Engineer: A phenylalanine stands out on a strand of our target, a DUF503 domain-containing protein from Candidatus Cryosericum hinesii. The binder is a 74-residue minibinder.

Target: MTIGLLVLTLMVPGSRSLKDKRSVLLPLFSRIRRSFNVSIGEVGDRDKRDQAVVAIVGVNSDKAQCNTTLLAIEHEVEAAEDLILSDFSVQFL

Starting binder: MSSLFPLSSNPRWRNIYQKIAKMIAKRLRGPTYEFILILLENAPADEESEEWKKRRAQVRAKAKKKLKKRKKKS

Folding the sequences together gives this model.
């Protein structure tokens, strides 16, 4: 059993409020939850209108499959046009 | 280890790690988040794969370009 942890730092430069930020983040979270068997949520900078720290947790018996899933998610977040992925970290437990 | 995020000695990151631990504990439905937090803080440093190193470099470079464009536009 492998636990994969992907932590993202995001910027939402067009956002002027927490409501604006969530209107960008919540559809992204929904799309990722639907497309991948992972948990996703905002874990930092929740009080900031234009930035967020987001964590993604996957659990899989196969580390290679876990790694492939997290890579696909990272690509999808990078491709999103209404935010900027500034940095990330990945860990396997 | 994560080169992006400092260890739990920083109060901001301590709270973030607690939330991550709660997410993991909820997903696993067994261990407490306190146990998961200990696991996170004591996990051995794994070498990041070359694929992930390359992705991080690309991500950082693209973010810098996007931020410069927005600053110039504003």
């Amino acid at each position: 059993m492998t636990i994969g942890l992907l932590v993202l730092t995001l910027m939402v430069p067009g956002s002027r409020s927490l409501k604006d930020k969530r209107s960008v983040l919540l559809p992204l979270f929904s799309r990722i939850r639907r497309s991948f068997n992972v948990s996703i949520g905002e874990v930092g900078d929740r009080d900031k209108r234009d930035q967020a720290v987001v964590a993604i947790v996957g659990v899989n018996s196969d580390k290679a499959q876990c790694n492939t899933t997290l890579l696909a998610i990272e690509h999808e977040v990078e491709a999103a046009e209404d935010l900027i992925l500034s940095d990330f970290s990945v860990q396997f437990l | 280890m994560s080169s992006l995020f400092p260890l739990s000695s920083n109060p901001r990151w301590r709270n973030i790690y607690q939330k991550i631990a709660k997410m993991i504990a909820k997903r696993l439905r067994g261990p407490t988040y306190e146990f998961i937090l200990i696991l996170l803080e004591n996990a051995p440093a794994d070498e990041e794969s070359e694929e992930w190193k390359k992705r991080r470099a690309q991500v950082r470079a693209k973010a810098k370009k996007k931020l410069k464009k927005r600053k110039k536009k504003s």

Analyst: That is target F88, against the binder's third helix. All structures and binding effects here are computed, not measured.

Engineer: Take L4F+L28F+R55Q+R70T, where R55 forms salt bridges with target E74 and E78. Does this candidate bind less well than the start?

Analyst: Yes, less well, by prediction. Q55 keeps only hydrogen bonds to those acids, and F28 loses target M1. Lost charge pairing may contribute.

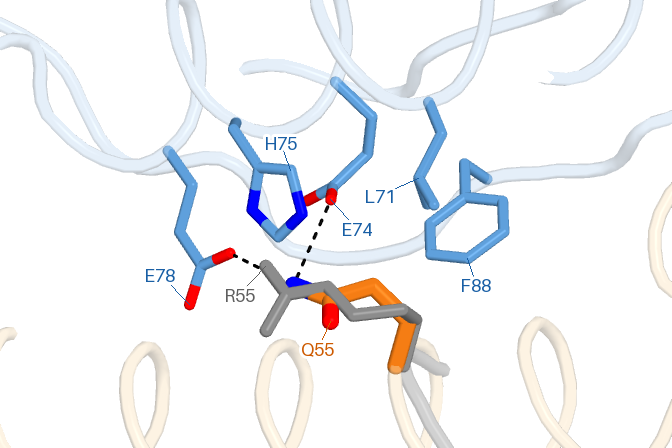
R55Q near target E74 and E78, with the old side chain gray, the new orange and target residues blue. Throughout, dashed lines are the polar contacts of just the one model drawn; the description keeps to bonds found in a majority of the models.

Engineer: R12 pairs with target D45, and I16 covers target V43, G44 and V53. Is R12K+I16K+L39A+E51Y an improvement or a liability?

Analyst: A large predicted liability. K12 loses the salt bridge, and K16 puts a charge on a nonpolar patch, probably at a cost.

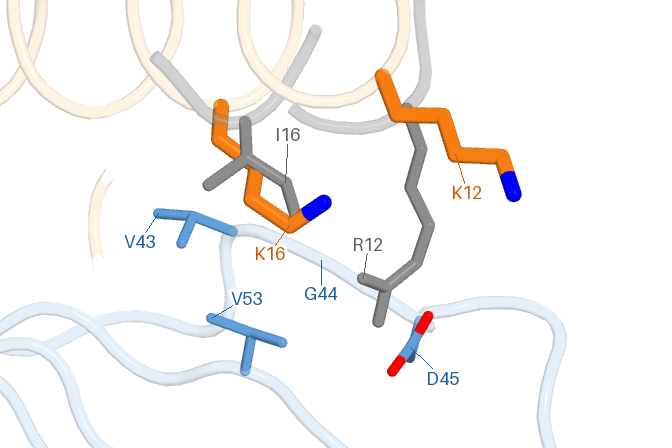
I16K and R12K near target V43, D45 and V53.

Engineer: R12L+I16D+L28M+A63K revisits those two and changes A63, which touches target S86. True or false: it outperforms the current lead.

Analyst: False, it is expected to underperform. K63 hydrogen-bonds to S86, but the D45 bridge goes and D16 hardly reaches the patch, which likely prefers hydrocarbon.

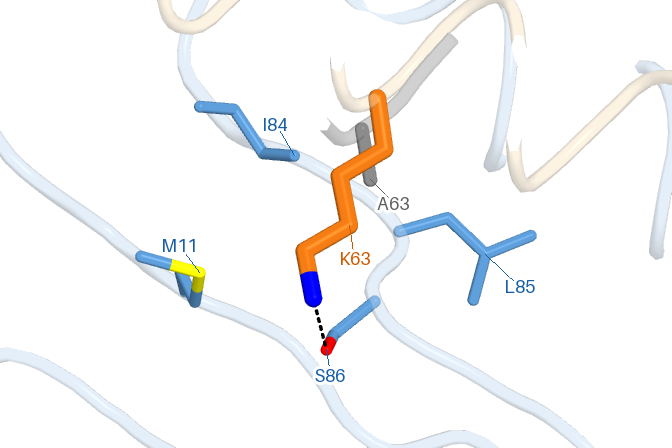
A63K near target I84 and S86.

Engineer: F5 rests on target V7, and R27 hydrogen-bonds to target N37 and S39. Would F5Y+R27S+Q58K+K62Y be a step backward?

Analyst: Yes, modelled binding worsens. S27 keeps only S39, Y5 loosens, and Y62 leaves target E78, so the cost may be shared.

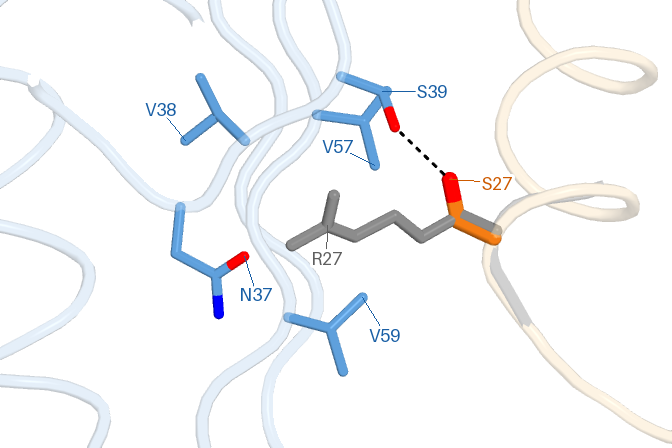
R27S near target N37 and S39.

Engineer: I20 sits on target L5, V43 and A55. What is the net effect of L4P+R12E+I20V+R27F?

Analyst: A predicted net loss. F27 spreads over the target's sheet, but the shorter V20 misses A55, P4 disengages, and E12 may be repelled by target D45.

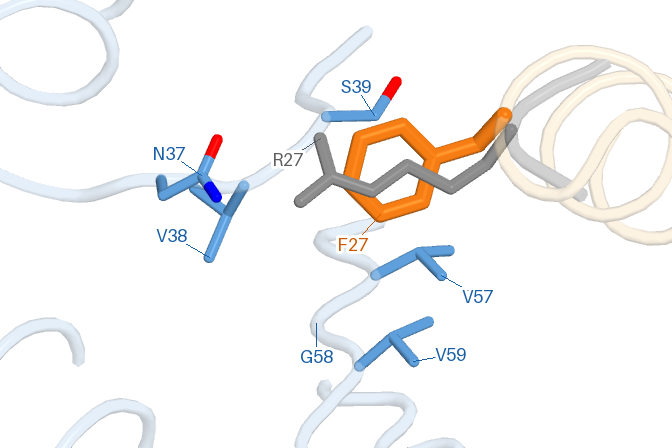
R27F near target V38, V57 and V59.

Engineer: R60 pairs with target D87. Is binding preserved in R27L+D46S+R60Q+A63Q?

Analyst: Yes, essentially preserved in the prediction, and the lead stays. L27 lies on target V57 and V59, while Q60 detaches. The arginines' polar contacts seem dispensable here, perhaps offset by Q63 reaching target I84 and a new bridge from K62 to target E78.

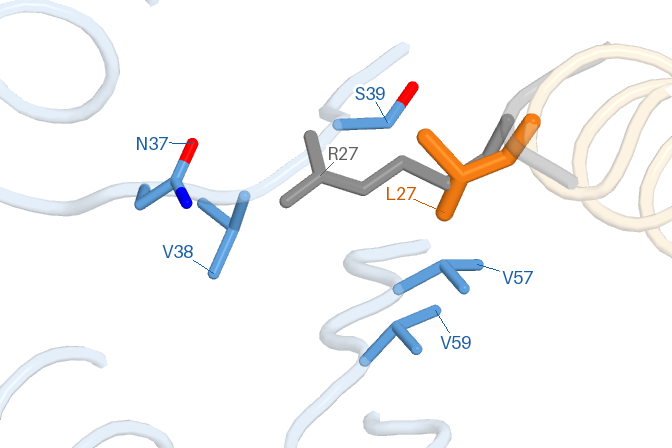
R27L near target V57 and V59.

Engineer: V59 in the binder touches target L85 and F88. Does I20V+R55H+V59I+A63E bind less well than the current lead?

Analyst: Yes, much less well, as computed. H55 gives up both salt bridges and V20 again misses target A55, plausibly outweighing the contact I59 adds with target S86.

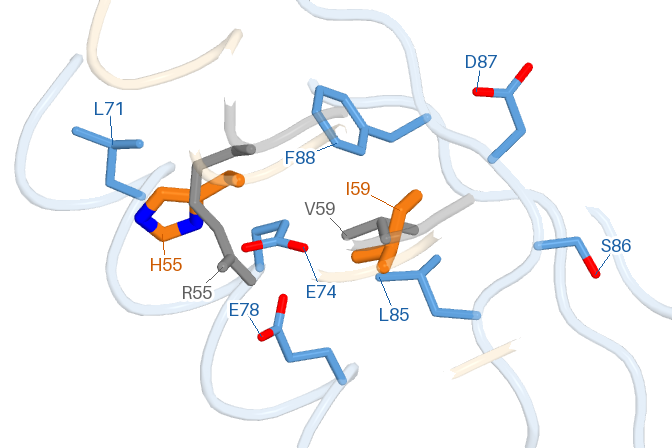
R55H and V59I near target E74, E78 and F88.

Engineer: M23 lies across target S39, I40, A55 and V57. Does M23H+L40F+E51K+R70F help or hurt?

Analyst: It is predicted to hurt. F40 and F70 widen their contacts, but H23 only grazes S39. A polar ring probably fits where methionine lay poorly.

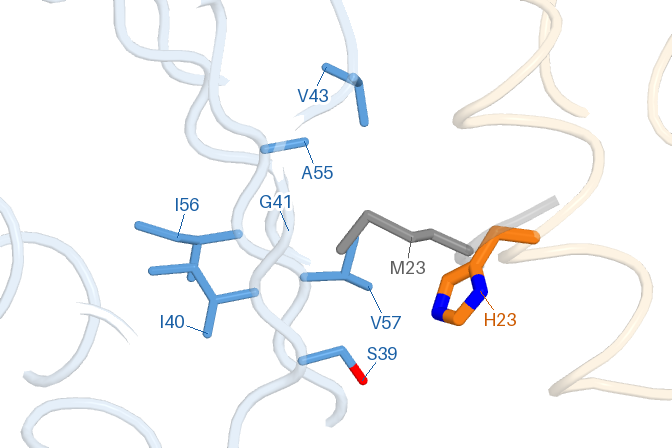
M23H near target S39, A55 and V57.

Engineer: L67 touches target M11 and I84. True or false: I16V+M23L+A43Q+L67I beats the current lead.

Analyst: False, it falls behind in the model. L23 keeps methionine's partners, but V16 retains only target V43, and I67 only M11. Thinner packing is a likely cause.

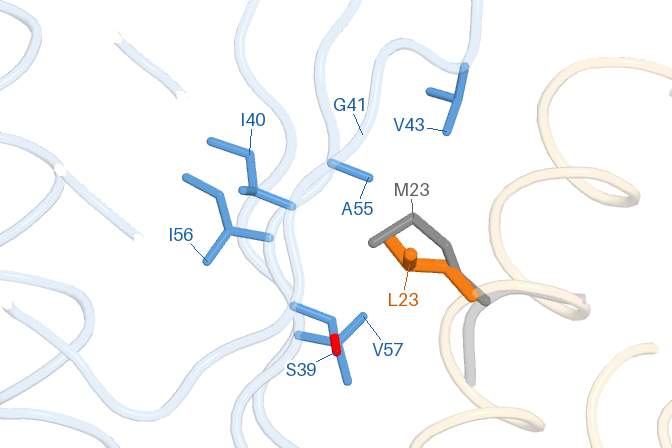
M23L near target I40, A55 and V57.

Engineer: L4 touches target D87 and F88. Would L4K+I20Y+E51L+A63H set us back?

Analyst: Yes, a long way, by prediction. The binder shifts, K4 disengages, and Y20 moves onto the target patch that I16 had covered. Tyrosine may be too bulky for isoleucine's spot.

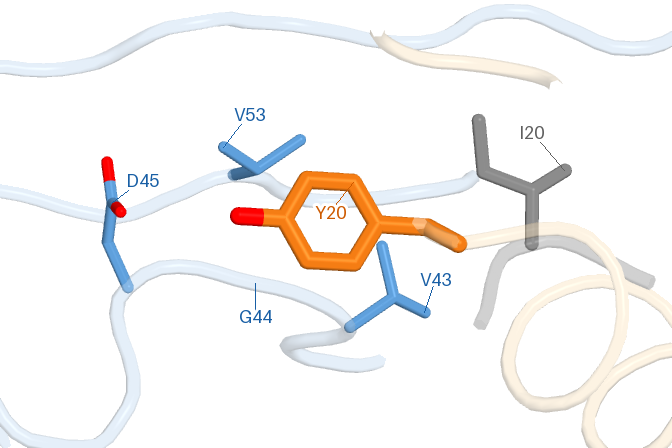
I20Y near target V43, G44 and V53, with the old binder laid onto the new pose.

Engineer: L28 covers target M1, I3 and V59. Where does F5W+R27M+L28Q+R70S leave us overall?

Analyst: With a computed net loss. Q28 drops M1, W5 finds no stable partner, and R12 loses target D45. M27 still lies on the sheet, so the trouble may be elsewhere.

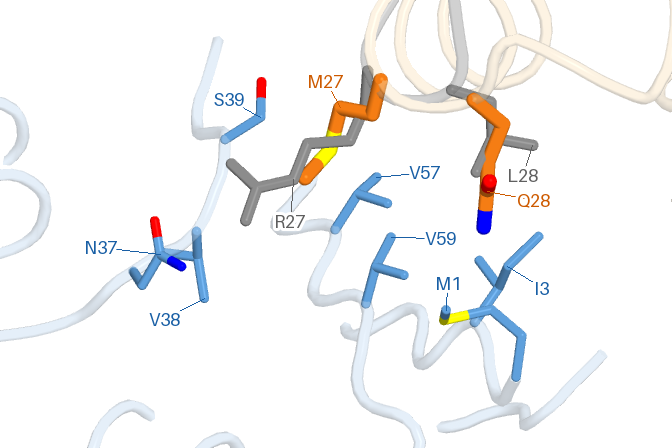
R27M and L28Q near target I3, V57 and V59.

Engineer: W52 nestles among target L6, L70, L71, E74, F88 and V90, hydrogen-bonding to N67. Does binding survive M23Q+R27W+W52I+K66E?

Analyst: It is predicted to be reduced. I52 reaches only L71, F88 and V90, and Q23 lets go. Isoleucine probably underfills the space and cannot replace the indole's hydrogen bond.

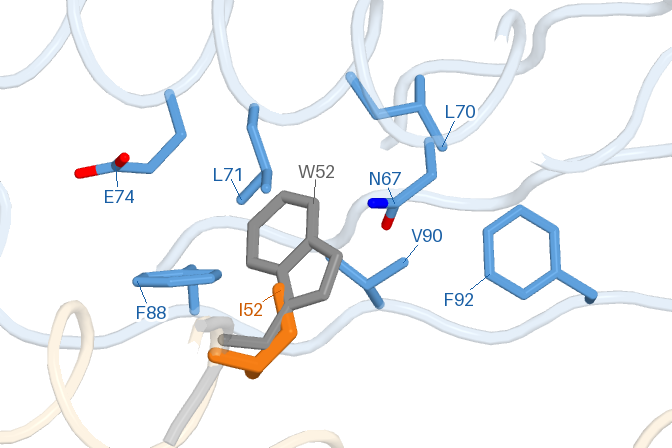
W52I near target N67, L71 and F88.

Engineer: R12E+I20R+R27N+R70H changes three first-helix residues that grip the target's sheet and D45. Is binding weaker than the current lead's?

Analyst: Yes, far weaker in the model. All three lose contact, the binder shifts, and I16 comes away too. Arginine likely clashes chemically with the nonpolar surface under position 20.

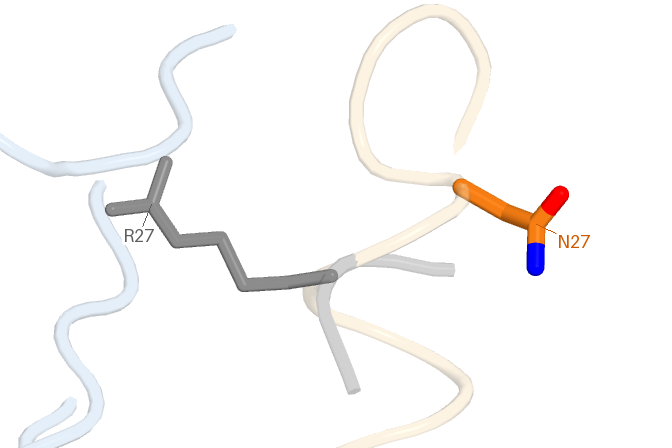
R27N, with the old binder laid onto the new pose and no target residue close enough to draw.

Engineer: L40 touches target L93, and K62 leans on target E78. Is L40E+A45P+K62R+S74Q an improvement or a liability?

Analyst: A predicted improvement, and all four substitutions carry forward. R62 forms a salt bridge with E78, and P45 meets target Q91. E40 leaves L93, but the binder's I38 and N42 take over, with N42 adding a backbone hydrogen bond to Q91. These gains may act together.

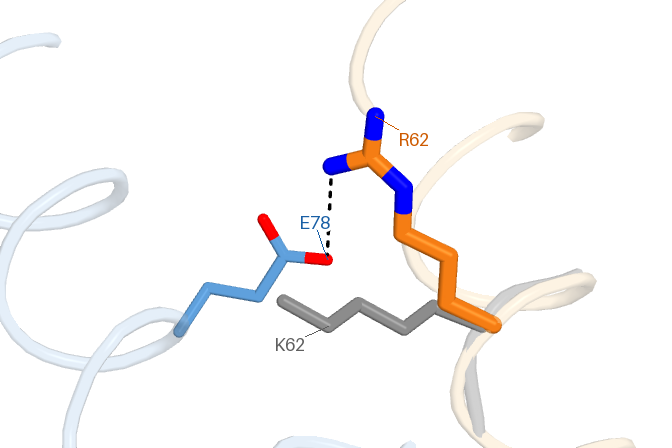
K62R near target E78.

Engineer: I24 touches target I3 and V57. True or false: M23E+I24H+R27T+N42Y outperforms this new lead.

Analyst: False, it is expected to underperform badly. The binder shifts, E23 and H24 merely brush target V43, and T27 and Y42 detach. Polar replacements probably undo the hydrophobic grip on the sheet.

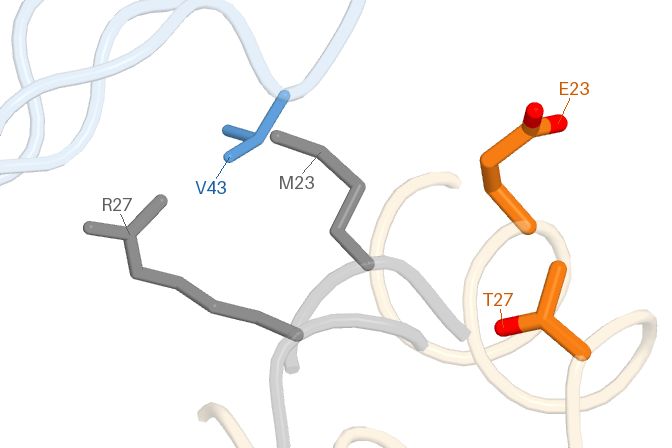
M23E and R27T near target V43, with the old binder laid onto the new pose.

Engineer: K19 touches target V43, and K66 touches target I84. Would N15A+K19E+A43T+K66R be a step backward?

Analyst: No, a predicted step forward, so it becomes the lead. R66 keeps I84 and hydrogen-bonds to the backbone of target E81 and L83, which suits arginine's multiple donors. E19 stays on V43 and might favor nearby target R46. No substitution is isolated, so credit remains uncertain.

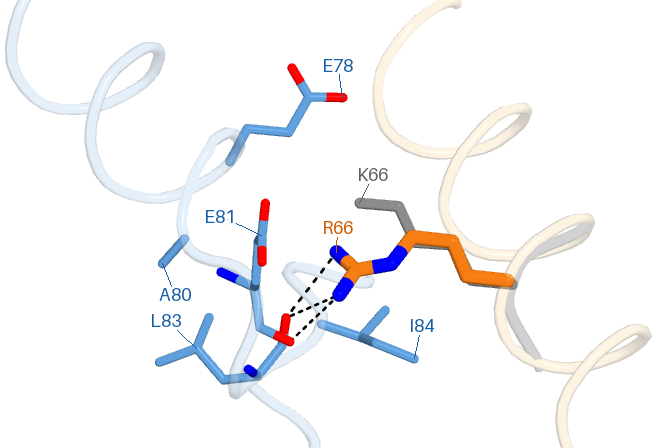
K66R near target E81, L83 and I84.

Engineer: Which design is best overall?

Analyst: That one, the start plus L40E+A45P+K62R+S74Q and N15A+K19E+A43T+K66R, with a confidently predicted interface.

Final binder: MSSLFPLSSNPRWRAIYQEIAKMIAKRLRGPTYEFILILEENTPPDEESEEWKKRRAQVRARAKKRLKKRKKKQ

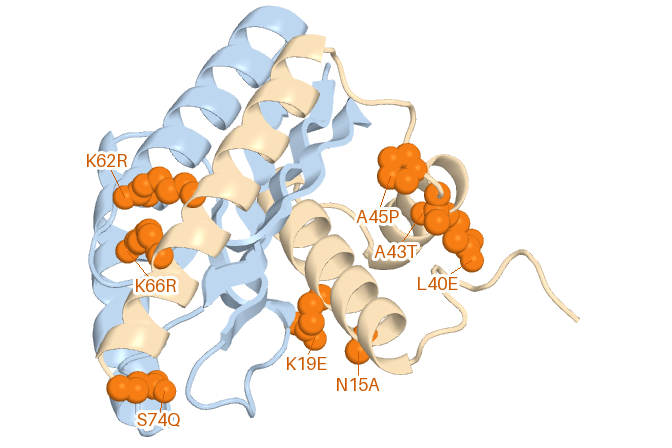
The final complex, with the target pale blue, the binder pale orange and changed side chains as orange spheres.

Engineer: So what does this target want?

Analyst: The predictions favor nonpolar binder residues I16, I20, M23, I24 and L28 on the target's sheet, and a large aromatic, W52, beside target F88. They favor binder arginines at 12 for target D45, at 55 and 62 for target E74 and E78, and at 66 for the target's loop backbone. Position 27 appears to accept leucine as well as arginine. Since substitutions come in groups, these preferences are inferences, but they argue against charges on the hydrophobic face, shrinking position 16, 20 or 52, and a bulky ring at 20.